The target is the putative monooxygenase YcnE from Bacillota: MKTKENLLLNVTYTTKPGKRTEFIKTLTQLGVVEQSKQESGNIRYDYFYPLNSDDQLYLVEIWEDSKALALHTQTEHYKQLQSCKNEYLMHTQIEKFYICTTQ

The starting antibody Fv, with heavy (HC) and light (LC) chains each numbered sequentially, is: VH: QVQLVQSGAEVKKPGASVKVSCKASGYDFEFLLIHWVRQAPGQGLEWVGWIYLKLGTTFYAQKFRGRVTMTRDTSISTAYMELSRLRSDDTAVYYCARPFGVISSQTFVFGPWGRGTLVTVSS VL: QAVLTQPPSVSGAPGQRVTISCTGSSSNGRGFYGIHWYQQLPGTAPKLLIYEDNKRPSGVPDRFSGSKSGTSASLAITGLQAEDEADYYCQSREANSANVVFGGGTQLTVL

Here is the predicted structure of the unmutated complex.
Amino acid sequence: MKTKENLLLNVTYTTKPGKRTEFIKTLTQLGVVEQSKQESGNIRYDYFYPLNSDDQLYLVEIWEDSKALALHTQTEHYKQLQSCKNEYLMHTQIEKFYICTTQ
Amino acid sequence: QVQLVQSGAEVKKPGASVKVSCKASGYDFEFLLIHWVRQAPGQGLEWVGWIYLKLGTTFYAQKFRGRVTMTRDTSISTAYMELSRLRSDDTAVYYCARPFGVISSQTFVFGPWGRGTLVTVSS
Amino acid sequence: QAVLTQPPSVSGAPGQRVTISCTGSSSNGRGFYGIHWYQQLPGTAPKLLIYEDNKRPSGVPDRFSGSKSGTSASLAITGLQAEDEADYYCQSREANSANVVFGGGTQLTVL
């Protein structure tokens, strides 16, 4: 039995004041959320609201391996997300982990 | 309730440019993707591209890259499509369309369509 | 690269059932998102008929139905009426792309 290493990214977006809802509307309209979930190497791509903040948004990404993540960064929907960050975000924090699963 | 009103028919010579407008009315207009689709006489539907009105972000079908420019004026709720270096095979009805719904699986499903703008390219 | 293929024409008599196929192919092995169907009556803009493979928007009769299996989708029309004579297009979105793809269209004749 070989252990397979997946990549987990915990992303925290801090939005500009009052811009969180608009940021989500934009990501939805541009298809960023749906297309990221549809990539063959994507295991999870989900956004969450924190309970104690109106200006933060969490994204949990799980990718099959580093190659899958690299392919993700070359997609049109990834480029569209990057292009709208300056309009909506004050900063982005990313935590990256290698996680082990069994096959 | 949501209406897409397009500019009138145009007659152009080869080599010219044409700019078609699409005025949308309705709630949350600026958060719309406006798609442009054309149909040559007796032919099928051909997607040209889209513009996201809030940011002006665009994406064009490969066939039209370098000849098409999509813009908007959010103060008058209007999207524009400009096609340059016109050829006779650009003769078509040009439609604008908006998404059927607001959830991510529906933003590339075409809901209301404009009535179309006939562009005729002839010498 | 992505292509949706439809028969150029189909026909049926009033009251009968007809089906229109839509088969996807892609040279790069990418899939398609859901399949959507549009009706275009002569001289008019297209109208959404079926979305996300099998869902009907409000106002579309239940005699129109859609299905999908693998890369093939089908639009079925039962109880065929003269008013159904129109062109029908399938449409999808190429995976990992912002490209939209239409099928070539199917002309339905009611005999």

All structures and outcomes here are computed, not measured, with binding predicted from a model's score for the interface.

## Mutant 1

The starting design is the first template. What follows from phenylalanine in place of HC Lys54, which forms a salt bridge with target Glu22, and glycine in place of HC Ser104, which hydrogen-bonds to target Glu34?

Result: The mutant is far inferior by the score and has no reliable modelled pose. Removing two polar links to acidic residues may be responsible, but their shares cannot be separated.

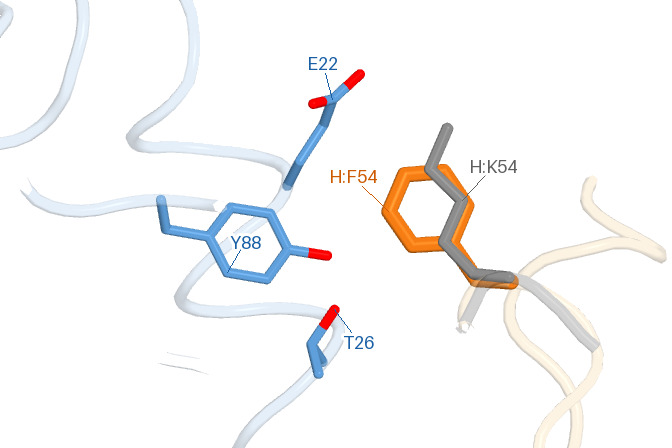
Phenylalanine (orange) in place of HC Lys54 (gray), with target Glu22, Thr26 and Tyr88 (blue). Here and below, any dashes link polar atoms that lie close in one sampled model; only those that persist from model to model count as bonds in the text.

## Mutant 2

LC Asn96 only grazes target Gln35, Glu39, Glu76 and His77. What does alanine in its place do?

Result: The score is essentially unchanged, and the template stays. Alanine makes no lasting contact, suggesting that the asparagine contributes little here.

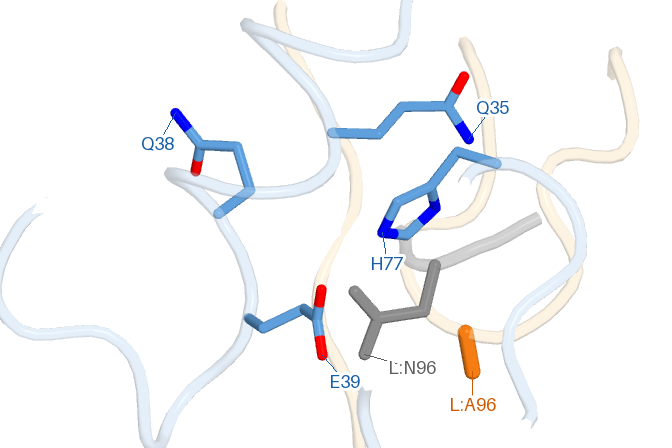
Alanine in place of LC Asn96, with target Gln35, Gln38, Glu39 and His77.

## Mutant 3

What about proline in place of HC Lys54, the salt-bridge partner of target Glu22?

Result: This is expected to be a weaker binder, and its pose is uncertain. Like phenylalanine, proline cannot pair with glutamate, so the lost charge is a plausible cause.

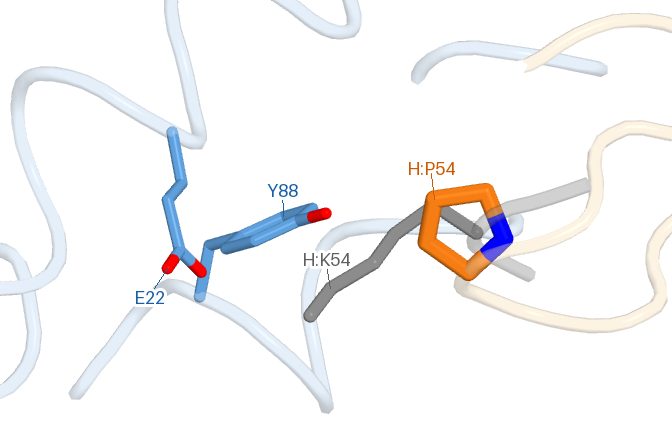
Proline in place of HC Lys54, with target Glu22 and Tyr88.

## Mutant 4

HC Tyr52 hydrogen-bonds to target Thr26 and rests against Thr26, Gln29 and Leu30, while LC Ala98 skims target Glu76 and Gln80. What happens with phenylalanine in place of Tyr52 and serine in place of Ala98?

Result: The mutant is inferior by the score. With no dependable pose, contacts cannot show which replacement is responsible.

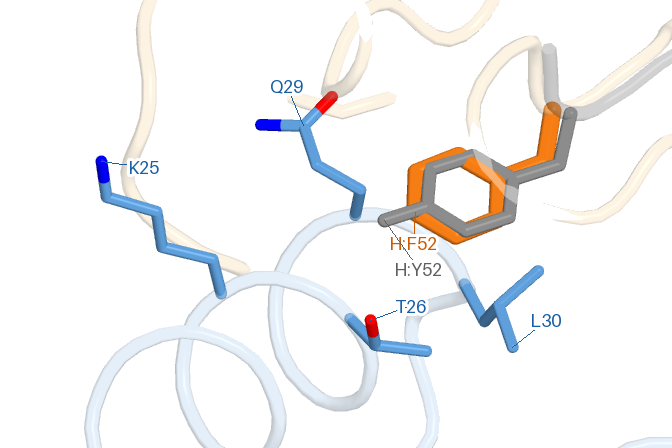
Phenylalanine in place of HC Tyr52, with target Lys25, Thr26, Gln29 and Leu30.

## Mutant 5

LC Glu94 and Asn96 both brush the target around Gln35. How does the design fare with glutamine in place of Glu94 and aspartate in place of Asn96?

Result: It scores about level with the template, which is retained. Gln94 has no stable contact, Asp96 just reaches target Thr75, and HC Leu55 gains contact with target Tyr88. The relocated charge seems too peripheral to matter.

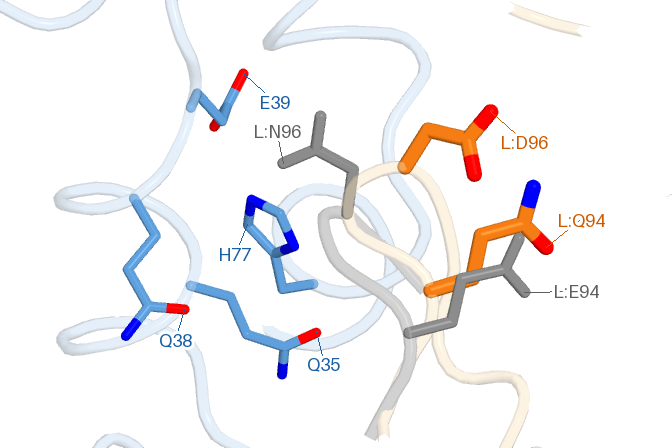
Glutamine in place of LC Glu94 and aspartate in place of LC Asn96, with target Gln35, Gln38, Glu39 and His77.

## Mutant 6

The backbone of HC Val102 hydrogen-bonds to target Gln29, and LC Ser97 grazes target Gln35. What comes of alanine in place of Val102 and threonine in place of Ser97?

Result: Predicted binding is much the same, and neither replacement is kept. Ala102 preserves the bond, which needs no particular side chain, and Thr97 remains marginal. Contacts shift around HC Leu55 and Ser104 without evident benefit.

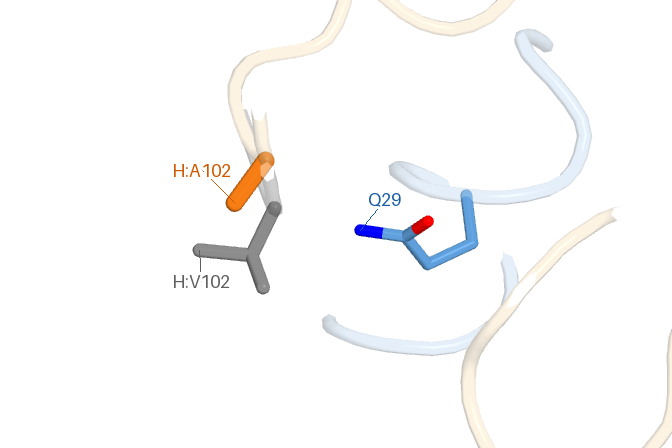
Alanine in place of HC Val102, with target Gln29.

## Mutant 7

What is the effect of tyrosine in place of LC Ala98, which lightly contacts target Glu76 and Gln80?

Result: The mutant is far superior by the score and becomes the template. Tyr98 lies against target Leu30, Gln35, Glu76, His77 and Gln80 and hydrogen-bonds to the backbone of Leu30. Its ring probably fills space between helices that alanine leaves empty. Elsewhere, HC Thr57 gains a hydrogen bond to target Gln80, and the HC Leu33 backbone gains one to target Gln29.

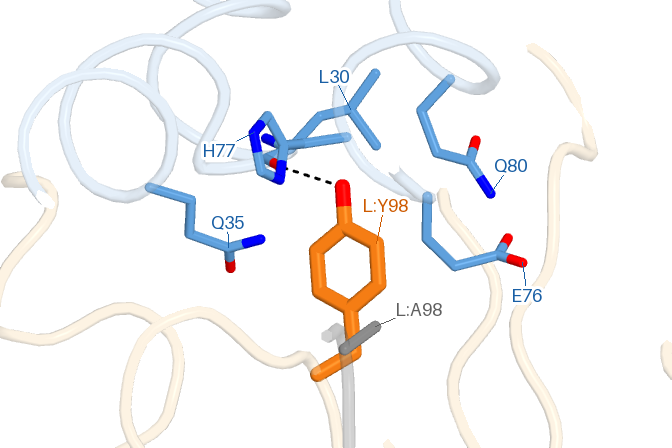
Tyrosine in place of LC Ala98, with target Leu30, Gln35, Glu76, His77 and Gln80.

## Mutant 8

HC Tyr52 bonds to target Thr26 and contacts Gln29 and Leu30; LC Tyr33 bonds to target Gln38 and contacts Glu34. What follows from leucine in place of Tyr52 and phenylalanine in place of Tyr33?

Result: The score hardly moves, so the template stands. Both hydrogen bonds disappear, but Leu52 still meets target Leu30, and Phe33 meets target Glu34 and Gln38. On this template, packing apparently suffices without either hydroxyl.

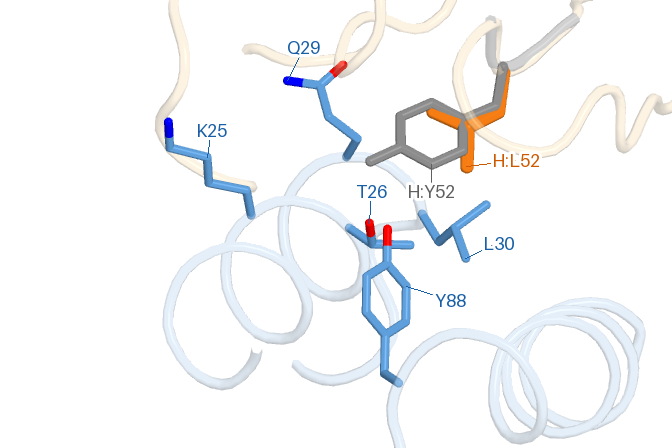
Leucine in place of HC Tyr52, with target Thr26, Gln29 and Leu30 among the residues shown.

## Mutant 9

HC Trp50 sits against target Leu30 and Gln80, whereas LC Arg30 has no consistent contact. What about tyrosine in place of Trp50 and histidine in place of Arg30?

Result: A much weaker binder is expected. Tyr50 reaches only Leu30, the hydrogen bonds from HC Thr57 and Thr58 to Gln80 vanish, and His30 stays unengaged. The smaller ring at HC position 50 is the likelier cause, though it is not tested alone.

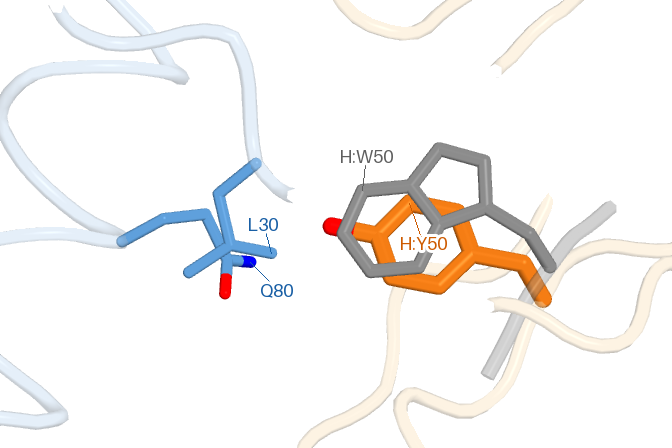
Tyrosine in place of HC Trp50, with target Leu30 and Gln80.

## Mutant 10

LC Asn96 now skims target Gln35, Gln38, Glu39 and His77. What does glutamine in its place do?

Result: The mutant is comparable by the score and is not adopted. The longer side chain contacts Gln38 and Glu39 and hydrogen-bonds to the Gln38 backbone, while HC Leu33 loses its bond to target Gln29. New contacts need not bring a net gain.

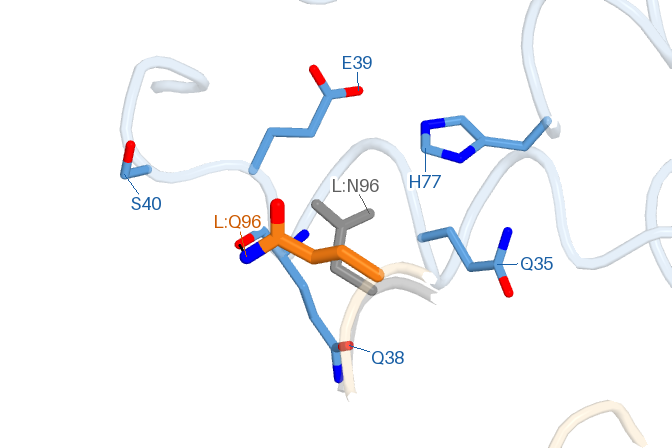
Glutamine in place of LC Asn96, with target Gln35, Gln38, Glu39, Ser40 and His77.

## Mutant 11

HC Thr57 hydrogen-bonds to target Gln80, and LC Asn96 lies loosely beside target Gln38 and Glu39. What happens with asparagine in place of Thr57 and alanine in place of Asn96?

Result: This is expected to be a much stronger binder and becomes the template. Asn57 bonds to both target Gln80 and Ser83, as suits an amide that can donate and accept. Ala96 settles against Gln38 and Glu39, its backbone bonding to Gln38, and nearby polar contacts rearrange. Alanine alone is neutral in mutant 2, which hints at Asn57 or the combination, but that template differs.

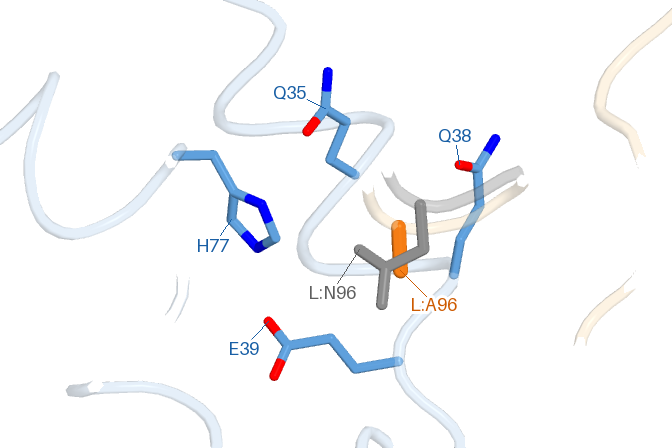
Alanine in place of LC Asn96, with target Gln35, Gln38, Glu39 and His77.

## Mutant 12

HC Trp50 covers target Leu30 and Gln80, and LC Ala95 rests on target Gln38. What comes of serine in place of Trp50 and asparagine in place of Ala95?

Result: By the score, the mutant is far inferior. Ser50 loses steady contact, Asn95 scarcely reaches Gln38, and HC Leu33 releases target Gln29. HC Phe59 picks up Leu30 and Gln80 without rescuing the design. As in mutant 9, losing the broad indole ring probably hurts, though Asn95 may contribute.

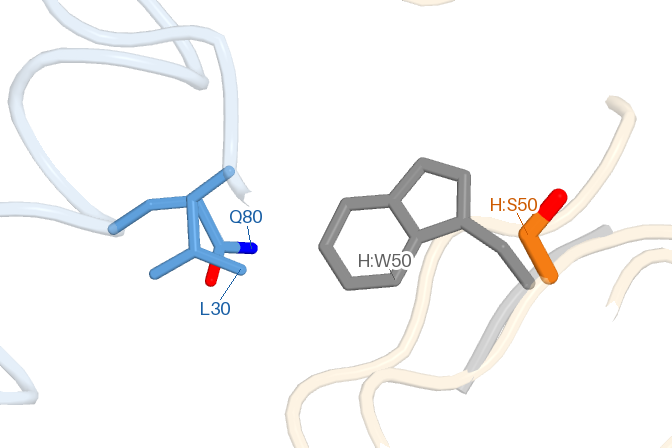
Serine in place of HC Trp50, with target Leu30 and Gln80.

## Mutant 13

HC Ser104 touches and hydrogen-bonds to target Glu34. How does proline fare in its place?

Result: Expected binding is about equal, and the template is unchanged. Pro104 lies against target Thr28 and Glu34, perhaps offsetting the loss of the serine's hydrogen bond and of that between HC Leu33 and target Gln29.

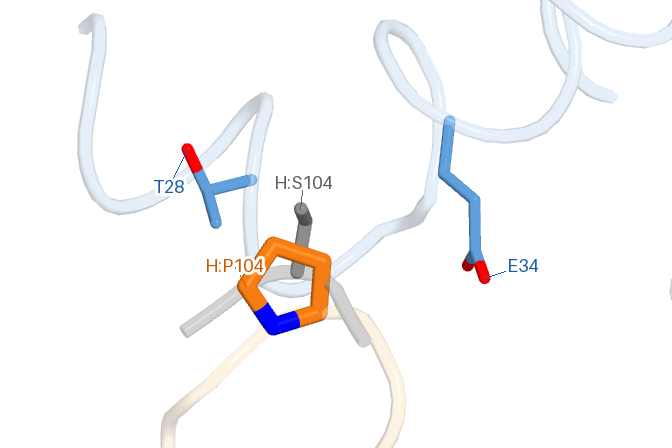
Proline in place of HC Ser104, with target Thr28 and Glu34.

## Mutant 14

What follows from tyrosine in place of HC Leu55, which sits against target Cys84 and Glu87?

Result: The mutant is inferior by the score. Tyr55 keeps those contacts and adds packing and a hydrogen bond with target Tyr88, but HC Lys54 loses its salt bridge to target Glu22. The bulkier ring may disturb a neighbor worth more than the new contacts.

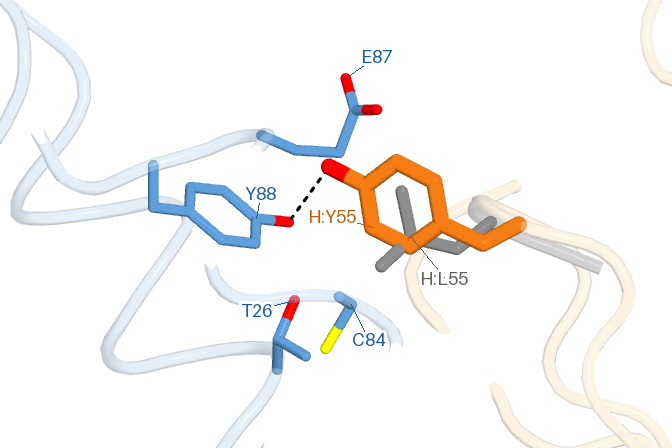
Tyrosine in place of HC Leu55, with target Thr26, Cys84, Glu87 and Tyr88.

## Mutant 15

HC Leu53 has no lasting target contact, and HC Ser104 bonds to target Glu34. What happens with proline in place of each?

Result: The mutant is superior by the score, and both replacements enter the template. Pro104 again meets target Thr28 and Glu34, while Pro53 makes no steady contact. Since Pro104 alone is neutral on the same template, the gain appears to need Pro53, alone or in partnership. Contacts do not explain it; proline may stiffen CDR-H2 in a useful shape.

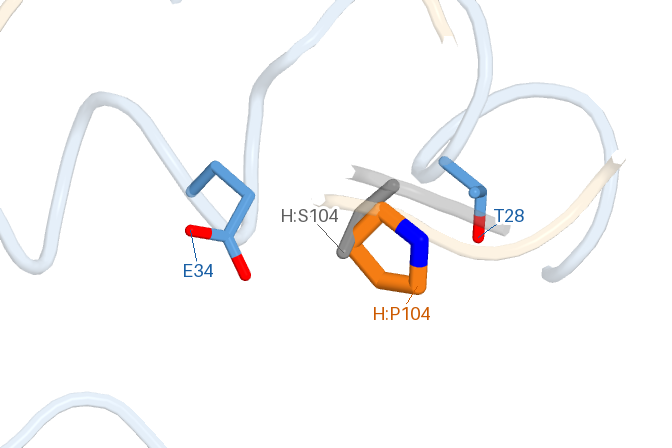
Proline in place of HC Ser104, with target Thr28 and Glu34.

## Mutant 16

HC Phe31 lies on target Glu22 and Lys25, and LC Ala96 on target Gln38 and Glu39. What about glutamine in place of Phe31 and threonine in place of Ala96?

Result: The prediction is a much weaker binder. Thr96 preserves alanine's contacts, but Gln31 only brushes target Lys25 and Gln29. Lost aromatic packing on the carbon stems of Glu22 and Lys25 is the probable cause, although the replacements are not separated.

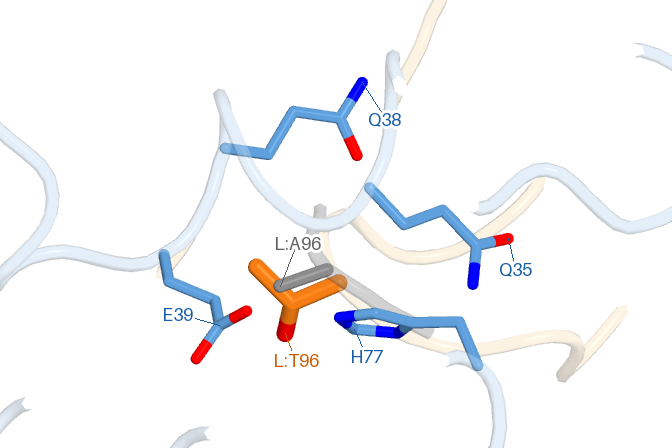
Threonine in place of LC Ala96, with target Gln35, Gln38, Glu39 and His77.

## Mutant 17

What is the effect of isoleucine in place of HC Thr58, whose backbone hydrogen-bonds to target Gln80?

Result: The two are about equivalent by the score, and threonine stays. The bond persists, presumably because it does not depend on the side chain.

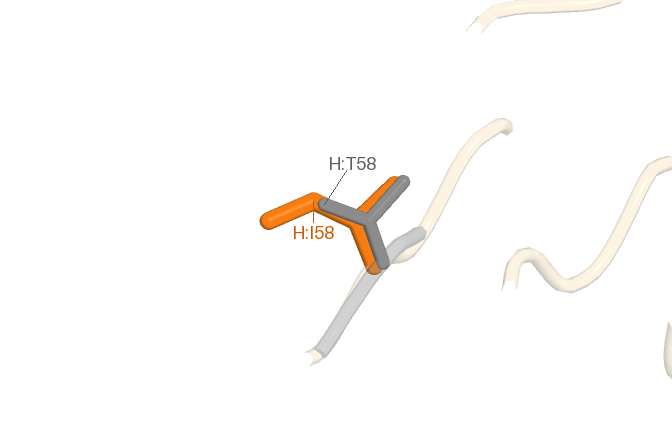
Isoleucine in place of HC Thr58, with no target residue near enough to show.

## Mutant 18

HC Leu33 contacts target Gln29 and bonds to it through its own backbone; LC Arg30 now grazes target Glu39 and Ser40. What does tyrosine in place of each do?

Result: The mutant is far inferior by the score. HC Tyr33 meets target Gln29 and Leu30 and bonds to the Gln29 backbone, and LC Tyr30 rests on Glu39 and Ser40. However, HC Tyr52 and Asn57 lose their bonds to target Thr26 and Ser83, and HC Pro104 leaves target Glu34. Extra bulk at either site may shift the overall fit.

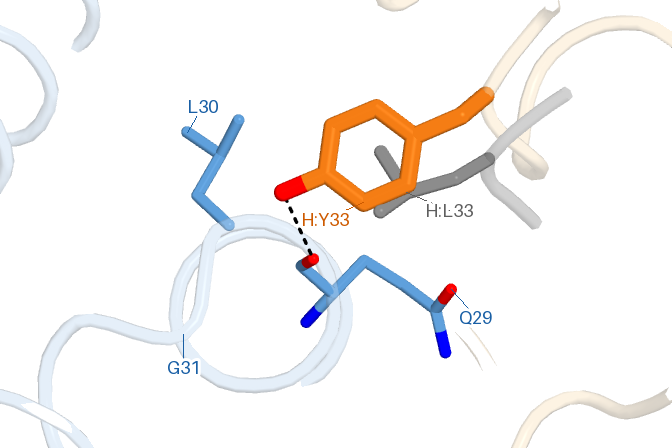
Tyrosine in place of HC Leu33, with target Gln29, Leu30 and Gly31.

## What the predictions favor

Mutant 15 is the best overall, with a confidently modelled interface, and is expected to be a much stronger binder than the start. It carries HC Pro53, Asn57 and Pro104 and LC Ala96 and Tyr98.

Its sequence is: VH: QVQLVQSGAEVKKPGASVKVSCKASGYDFEFLLIHWVRQAPGQGLEWVGWIYPKLGNTFYAQKFRGRVTMTRDTSISTAYMELSRLRSDDTAVYYCARPFGVIPSQTFVFGPWGRGTLVTVSS VL: QAVLTQPPSVSGAPGQRVTISCTGSSSNGRGFYGIHWYQQLPGTAPKLLIYEDNKRPSGVPDRFSGSKSGTSASLAITGLQAEDEADYYCQSREAASYNVVFGGGTQLTVL

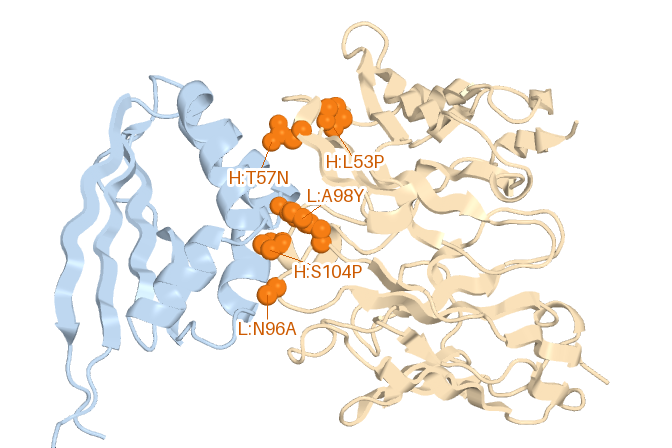
The final complex, with the target pale blue, the binder pale orange and side chains that differ from the start as orange spheres.

The predictions favor large aromatics against the target's helices: most clearly LC Tyr98, probably HC Trp50, which shares target Leu30 and Gln80 with it, and probably HC Phe31 over target Glu22 and Lys25. In CDR-H2, they favor a positive Lys54 for target Glu22, a medium-sized hydrophobic Leu55 at target Cys84 and Glu87, and, on evidence from paired replacements, Pro53 and an Asn57 amide linking target Gln80 and Ser83.

LC position 96 and the backbone-bonding HC positions 58 and 102 tolerate the alternatives tried. The predictions argue against removing the charge at HC position 54, shrinking the aromatics at HC positions 31 and 50, or adding bulk at HC position 55 and possibly 33, where new contacts come at the expense of existing ones.